# Antibody variants against a rhodanese domain

A glycine lay exposed on a helix of the target, a rhodanese domain-containing protein from Pseudomonadota. Having no side chain, it left room for the antibody Fv to approach the helix backbone. From there the site ran through a short loop to a strand and a nearby acidic patch. All structures and binding outcomes here were computed predictions, not measured results.

Target sequence: MGFKALLGRANTEIETISVDDAKDHLASKDVLFIDVRETQEVQNTGGLPGHVHVPRGFLEFIADPESPMHKPELSSGKRLVLYCASGGRSALAAKTLQDMGITDVCHIAGGYTAWVESGGPTE

Starting Fv: VH: EVQLVQSGAEVKKPGSSVKVSCKASGYTFTAYAMHWVRQAPGQGLEWIGEILVEYDYINYNQKFKDRATLTVDKSTSTAYMELSSLRSEDTAVYYCARSYGRTSSSGGFDIWGQGTLVTVSS VL: DIQMTQSPSSVSASVGDRVTITCKASQGNGNNRAWYQQKPGKSPKLLIYARRRRASGVPSRFSDSGSGTDFTLTISSLQPEDFATYFCQQRYKQSLTFGGGTKVEIK

The predicted pose of the binder on its target:
């Protein structure tokens, strides 16, 4: 199974929201934006306001309450809104979290690139 | 403006096949998933399957997977649904519908074709 | 496969009434659901998607509430243009199923 098949399957199962939908969450205290990009990407561009950085490679360990790497913000009951650069990595990340039993999860179609192109604020 | 325009009504005999076309315009065809849904007279909606054009990923309702074939022609932005071994129970209006949101088929269907009546009679 | 029960199958109501339509799904996680309106001779029209988000141009009198497998469409104050058949939709993994429909008739 190649990356297109993995993305195809993920995109039939996960919740995807538009950049416009994600902007509606900027004032919400019930949402946590999760940036799954590499550290250098975030340092080069910034991220969404209030984001928590959880690199894709550490996602399972940071999200699992049984892991010593766990960040409590991810188990706070907030809706997790994942994003990466263009939406591929965040789709696979959202699928991974759902398979782990973390179901109040979605990701942003087009990722950080689409967010910036639409004039979304950054920090 | 975003549109899905379907081919015209068809009358078919049992045992034959039908191929319905769905021409998309006004959006990037390859960036969205296409679904097929049917509605028998006086009945509800029944999902046939989907194609995620960007990923070449096809997923069928198990009820139809042995008889339905979904394809696309990217050069003409046209989706096709073929149903073989037709029965009288296949008499329905067949719709194409685009999923909401780019790249994903997990949202609702925001744009629908006008429908194609397929009548199967002996 | 998702088994879906939509109730009621029909309802007669007056303008101004509150109308509720319920769907029960055998499987679902609450995220991938939608509601559609269909008028005679027309294609379905998306009302609500992605849990509770109204589609563009849909009046605020339409709302969704409930859990992942038990959810409700509410029309808070029925208008003459709301005469139609309504369908729920649930997606769970590779399966996608519509409810059987609810015909809303204006008295």
């Amino acid at each position: 199974m190649g990356f297109k098949a993995l993305l195809g399957r993920a995109n039939t199962e996960i919740e995807t929201i538009s950049v416009d939908d994600a902007k509606d969450h900027l004032a919400s205290k019930d949402v946590l934006f999760i940036d799954v990009r590499e550290t250098q990407e975030v340092q080069n561009t910034g991220g969404l306001p209030g984001h928590v950085h959880v690199p894709r490679g550490f996602l399972e360990f940071i999200a699992d309450p049984e892991s010593p790497m766990h960040k409590p913000e991810l188990s706070s009951g907030k809706r997790l809104v994942l994003y990466c650069a263009s939406g591929g990595r965040s789709a696979l990340a959202a699928k991974t979290l759902q398979d782990m039993g973390i179901t109040d999860v979605c990701h942003i179609a087009g990722g950080y690139t689409a967010w910036v192109e639409s004039g979304g604020p950054t920090e | 403006e975003v549109q899905l325009v379907q081919s015209g009504a068809e009358v078919k005999k049992p045992g034959s096949s039908v191929k319905v076309s769905c021409k998309a315009s006004g959006y990037t065809f390859t960036a969205y998933a296409m679904h097929w849904v049917r509605q028998a007279p006086g009945q509800g909606l029944e999902w046939i399957g989907e194609i995620l054009v960007e990923y070449d990923y096809i997923n069928y309702n198990q009820k139809f997977k042995d008889r339905a074939t979904l394809t696309v022609d990217k050069s003409t932005s046209t989706a096709y649904m073929e149903l073989s071994s037709l029965r009288s129970e296949d008499t329905a209006v067949y719709y194409c519908a685009r999923s909401y949101g780019r790249t994903s088929s997990s949202g609702g269907f925001d744009i629908w074709g006008q429908g194609t009546l397929v009548t199967v009679s002996s | 496969d998702i088994q879906m029960t939509q109730s009621p199958s029909s309802v007669s109501a007056s303008v101004g009434d509150r109308v509720t339509i319920t769907c029960k799904a055998s499987q679902g996680n609450g995220n991938n659901r939608a509601w559609y309106q269909q008028k005679p001779g027309k294609s379905p029209k998306l009302l609500i998607y992605a849990r509770r988000r109204r589609a563009s141009g849909v009046p605020s009198r339409f709302s969704d509430s409930g859990s992942g497998t038990d959810f409700t469409l509410t029309i808070s104050s029925l208008q003459p243009e709301d005469f139609a058949t309504y369908f729920c939709q649930q997606r769970y993994k590779q399966s996608l199923t519509f409810g059987g429909g609810t015909k809303v008739e204006i008295k």

HC and LC mark the antibody's heavy and light chains, each numbered sequentially rather than by an antibody scheme. Every variant was made from, and compared with, the best design so far, called the reference.

## The helix face and the surrounding loops

HC L52H together with LC Y49R ranked worse than the starting design. In CDR-H2, the leucine had rested against target G8, N11 and T12, whereas histidine kept only N11 and T12. The LC framework tyrosine had grazed target D21, and arginine found no lasting partner. Elsewhere, LC N29 reached target T103, and LC R51 formed a salt bridge with target E15 and lay against R79. Uncovering the glycine may have outweighed these gains, but neither change was tested alone.

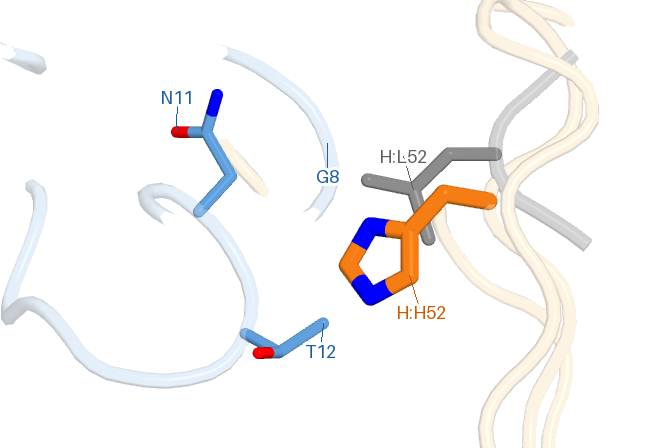
HC L52H, with the old side chain in gray, the new one in orange, and target G8, N11 and T12 in blue. Here and below, any dashes link polar atoms that lie close in one sampled model; only those that persist from model to model count as bonds in the text.

HC Y57E was a far poorer predicted binder. This CDR-H2 tyrosine had covered target G8, R9 and T12, and with glutamate the complex could not be modelled reliably. A flexible, charged side chain was probably a poor substitute for a flat ring against the helix, even with target R9 nearby.

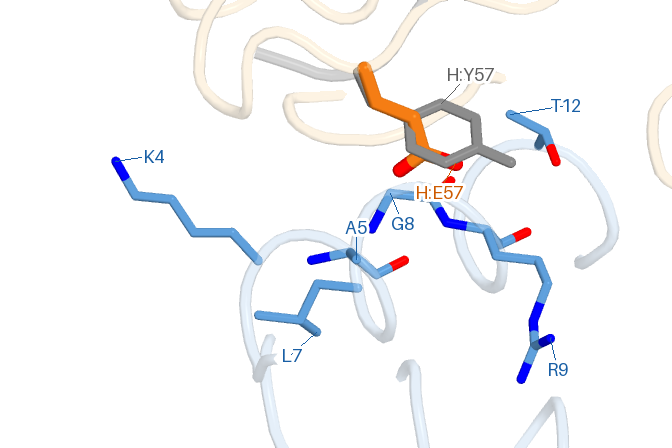
HC Y57E, laid onto the reference pose, with target K4, A5, L7, G8, R9 and T12.

HC A31S left the ranking about where it was. Neither residue at this CDR-H1 position made lasting contact with the target. A backbone hydrogen bond appeared between HC S105 and target N11 without evident benefit, and the change was not kept.

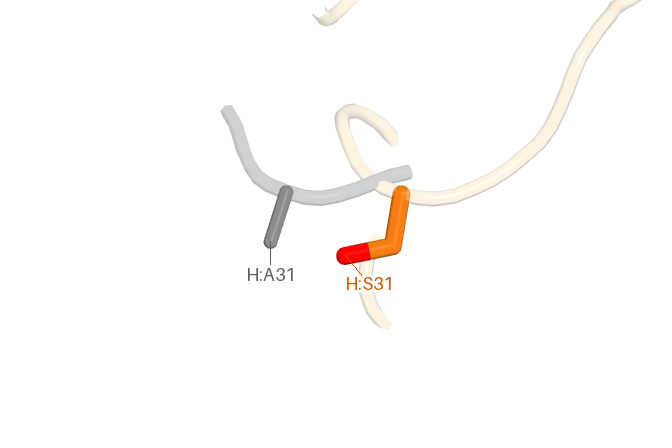
HC A31S, with no target residue close enough to be drawn.

The calculation disfavored HC Y55M. Tyrosine at this CDR-H2 position had lain against target L7, G8 and N11, while methionine only brushed K4, G8 and N11. A new contact between LC N29 and target T103 did not make up the difference. The shallow helix surface seemed to suit a broad ring better than a thin, flexible chain.

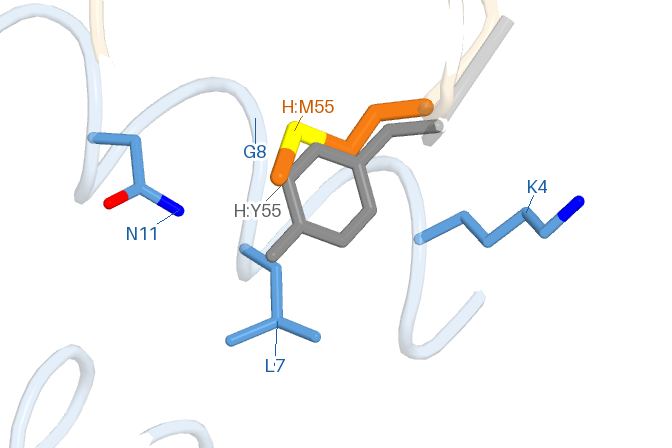
HC Y55M beside target K4, L7, G8 and N11.

LC R51H ranked about level with the reference and was not carried forward. The CDR-L2 arginine had sat near target R79, another positive charge, and histidine made no persistent contact. Removing a possible repulsion, with nothing added in its place, brought no clear gain.

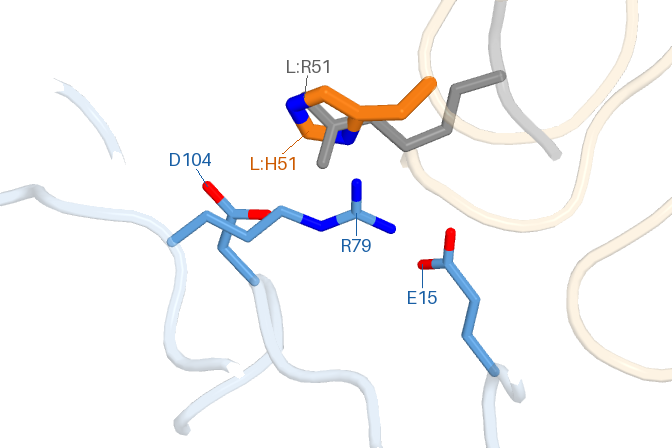
LC R51H near target E15, R79 and D104.

HC Y57D ranked far worse. The tyrosine's contacts with target G8, R9 and T12 gave way to a complex too uncertain to interpret. Aspartate shares glutamate's charge and is shorter still, so it probably failed to cover the helix for similar reasons.

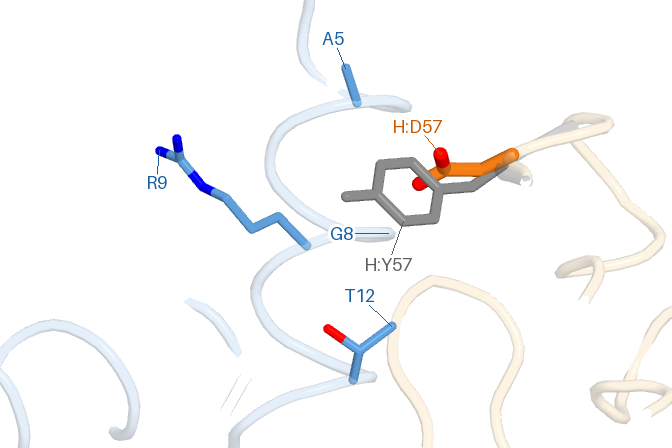
HC Y57D, superimposed on the reference pose, with target A5, G8, R9 and T12.

## The helix and the adjoining strand

LC N32L was a far better predicted binder and became the reference. The CDR-L1 asparagine had hydrogen-bonded to the backbone of target E13. Leucine instead lay across target E13, I14 and E15, where the helix led into the strand. Glutamates have nonpolar stems, so this stretch plausibly offered more hydrophobic surface than its charges suggested. LC R51 also gained a salt bridge with target E15, and LC Q94 a hydrogen bond to the backbone of target R9.

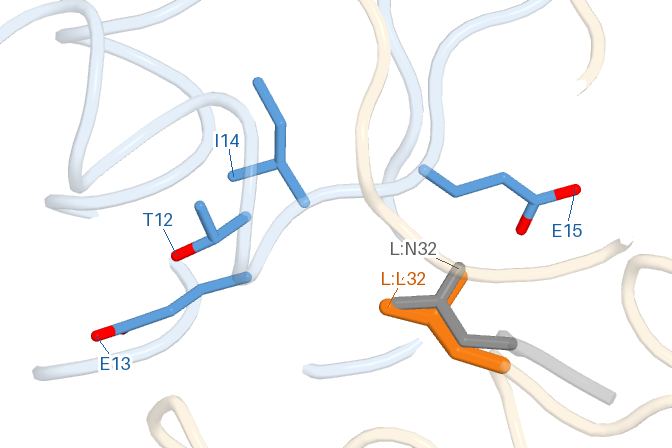
LC N32L with target T12, E13, I14 and E15.

HC Y57D combined with LC K93N was strongly disfavored against this new reference. The tyrosine had spanned target A5, G8, R9 and T12, while the CDR-L3 lysine had only skimmed target E13. No dependable arrangement emerged for the variant. Given its earlier effect alone, the aspartate was the likely cause, and the effect of the LC change remained unknown.

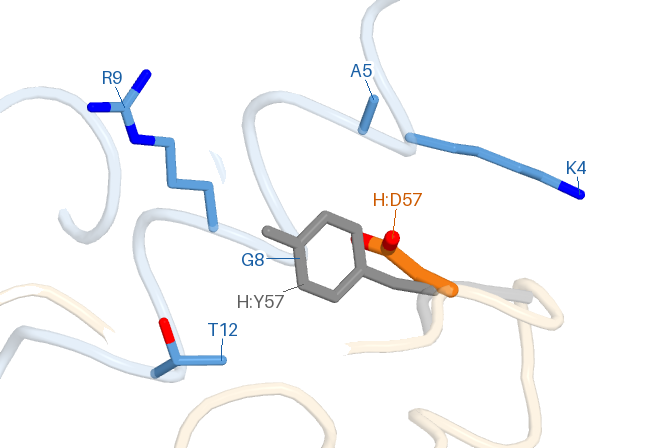
HC Y57D, with the variant placed on the reference pose, beside target K4, A5, G8, R9 and T12.

HC R102W with HC S104A, both in CDR-H3, ranked far worse. Arginine had lightly touched target T16 and A109, and tryptophan settled against A109 alone. Serine had rested on target T16, whereas alanine met N11. Both positions thus left the strand at T16, which may have mattered, as may the lost charge and hydroxyl. The cost could not be assigned to either change.

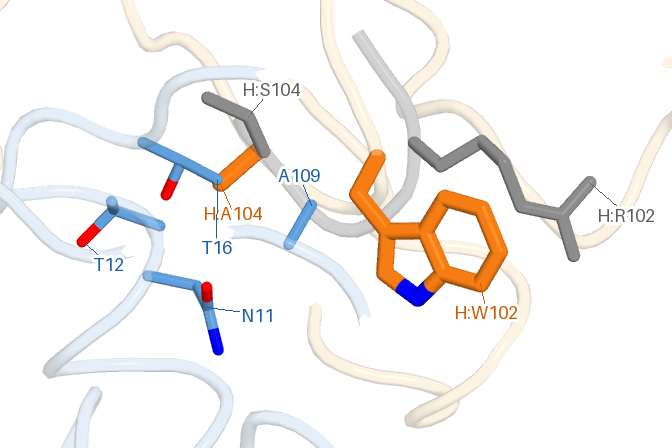
HC R102W and HC S104A with target N11, T12, T16 and A109.

HC Y57L was a poorer predicted binder. Of the tyrosine's partners, target A5, G8, R9 and T12, leucine retained only G8. HC Y55 gained a hydrogen bond to target N11 and LC A50 met target E15, but LC Q94 lost its bond to the target R9 backbone. The penalty was milder than with either acid, suggesting that a nonpolar side chain was partly tolerated but lacked the ring's reach.

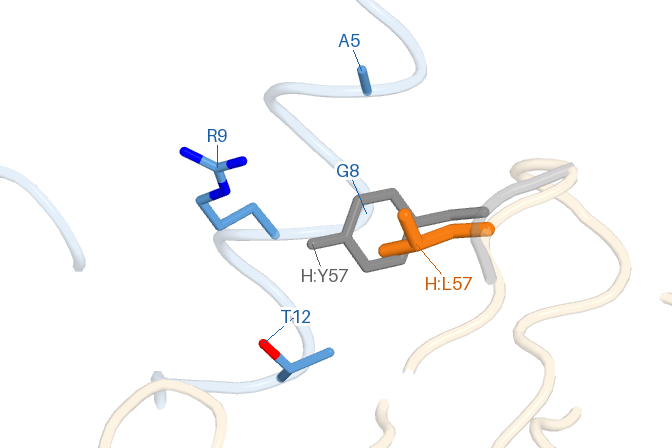
HC Y57L beside target A5, G8, R9 and T12.

The calculation favored HC G101I with HC S106N, and this variant became the reference. In CDR-H3, the glycine had made no lasting contact, while isoleucine lay against target T16 and I17 on the strand. The serine had only grazed target N11, T12 and I14. Asparagine hydrogen-bonded to the backbone of each and pressed against T12. Its amide plausibly suited the end of the helix, where backbone groups lack their usual partners. HC E50 also met target T12, and LC Q94 lost its bond to the target R9 backbone. Either change, or both, could have supplied the gain.

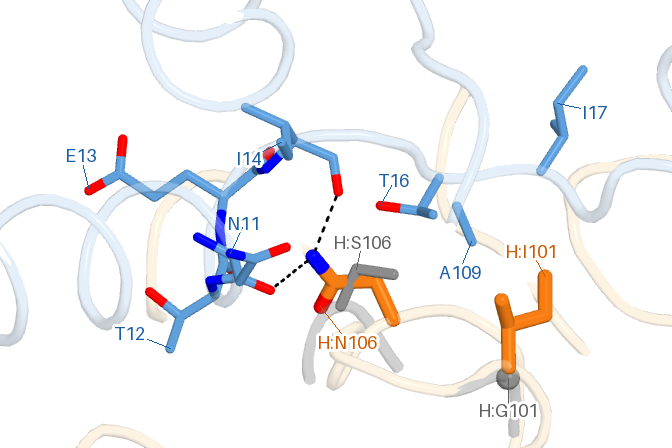
HC G101I and HC S106N with target N11, T12, E13, I14, T16, I17 and A109.

## The heavy-chain loop bases and the acidic patch

HC Y100A ranked better and was carried forward as the reference. Neither tyrosine nor alanine at this CDR-H3 position held a steady contact with the target, so the contacts did not explain the result. An effect on the loop's shape was one possibility.

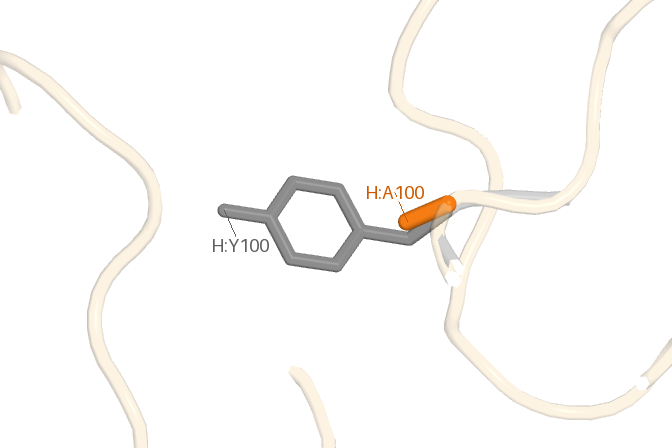
HC Y100A, with no target residue near enough to appear.

HC E50H was neither favored nor disfavored, and the reference stood. The CDR-H2 glutamate had just reached target T12, while histidine lay against it and formed a hydrogen bond. LC Q94 also gained a bond to target E13. However, HC L52 and HC Y57 lost contact with target T12, and HC N106 lost its bond to the target N11 backbone. Histidine appeared to gain its contacts at its neighbors' expense.

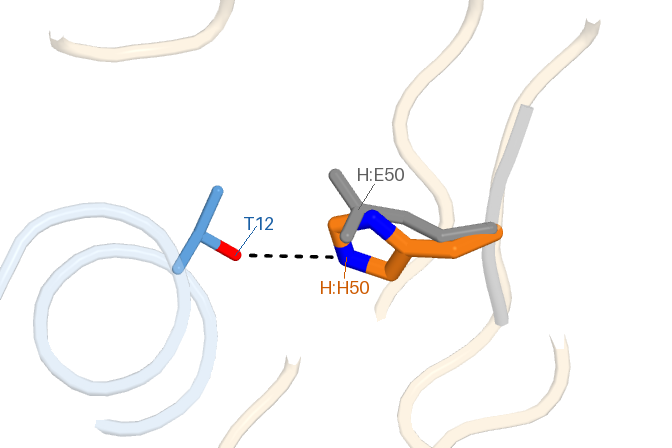
HC E50H next to target T12.

LC R53K was a comparable predicted binder and was not kept. The CDR-L2 arginine had formed salt bridges with target D21 and D24. Lysine stayed against D21 and kept that bridge but lost D24. A positive charge near target D21 may have been sufficient, although no neutral residue was tried here.

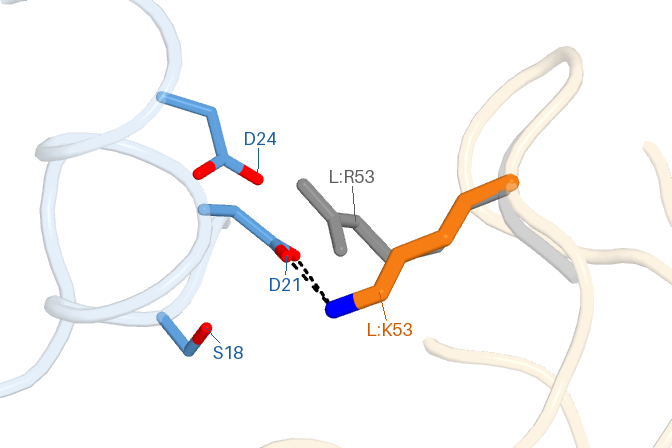
LC R53K with target S18, D21 and D24.

## The whole interface

The best design overall carried LC N32L with HC Y100A, G101I and S106N. It ranked far better than the start, and its interface was modelled with confidence.

Final Fv: VH: EVQLVQSGAEVKKPGSSVKVSCKASGYTFTAYAMHWVRQAPGQGLEWIGEILVEYDYINYNQKFKDRATLTVDKSTSTAYMELSSLRSEDTAVYYCARSAIRTSSNGGFDIWGQGTLVTVSS VL: DIQMTQSPSSVSASVGDRVTITCKASQGNGNLRAWYQQKPGKSPKLLIYARRRRASGVPSRFSDSGSGTDFTLTISSLQPEDFATYFCQQRYKQSLTFGGGTKVEIK

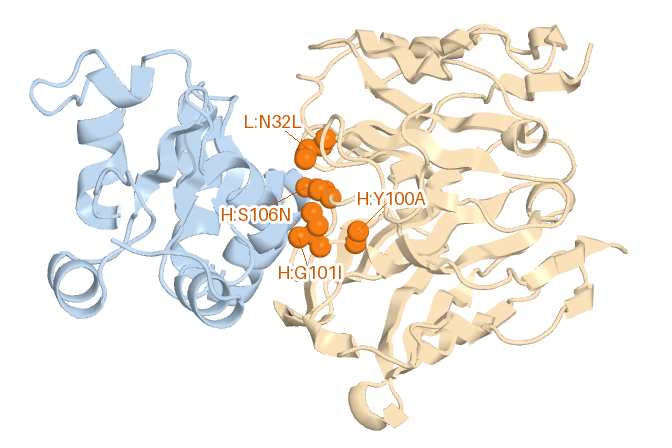
The final complex, with the target in pale blue, the binder in pale orange, and side chains that differ from the start as orange spheres.

On the helix around target G8, the predictions favored broad, largely nonpolar cover from aromatic rings at HC 55 and HC 57, with HC L52 alongside. Where the helix met the strand, they favored hydrophobic leucine over asparagine at LC 32. In CDR-H3, they favored the pairing of a branched nonpolar side chain at HC 101, against target T16 and I17, with an amide at HC 106 that bonded to the target backbone. Small alanine was preferred to tyrosine at HC 100, for reasons that stayed unclear.

Complementary charges bordered this core in the model, with HC D56 facing target K4, LC R51 facing target E15 and D104, and LC R53 facing target D21 and D24. Arginine and lysine served about equally at LC 53.

Above all, the predictions argued against an acid at HC 57. They also disfavored leucine there, methionine at HC 55, and the pairs HC L52H with LC Y49R and HC R102W with HC S104A. Added contacts brought no predicted advantage when they came with a loss of cover on the helix.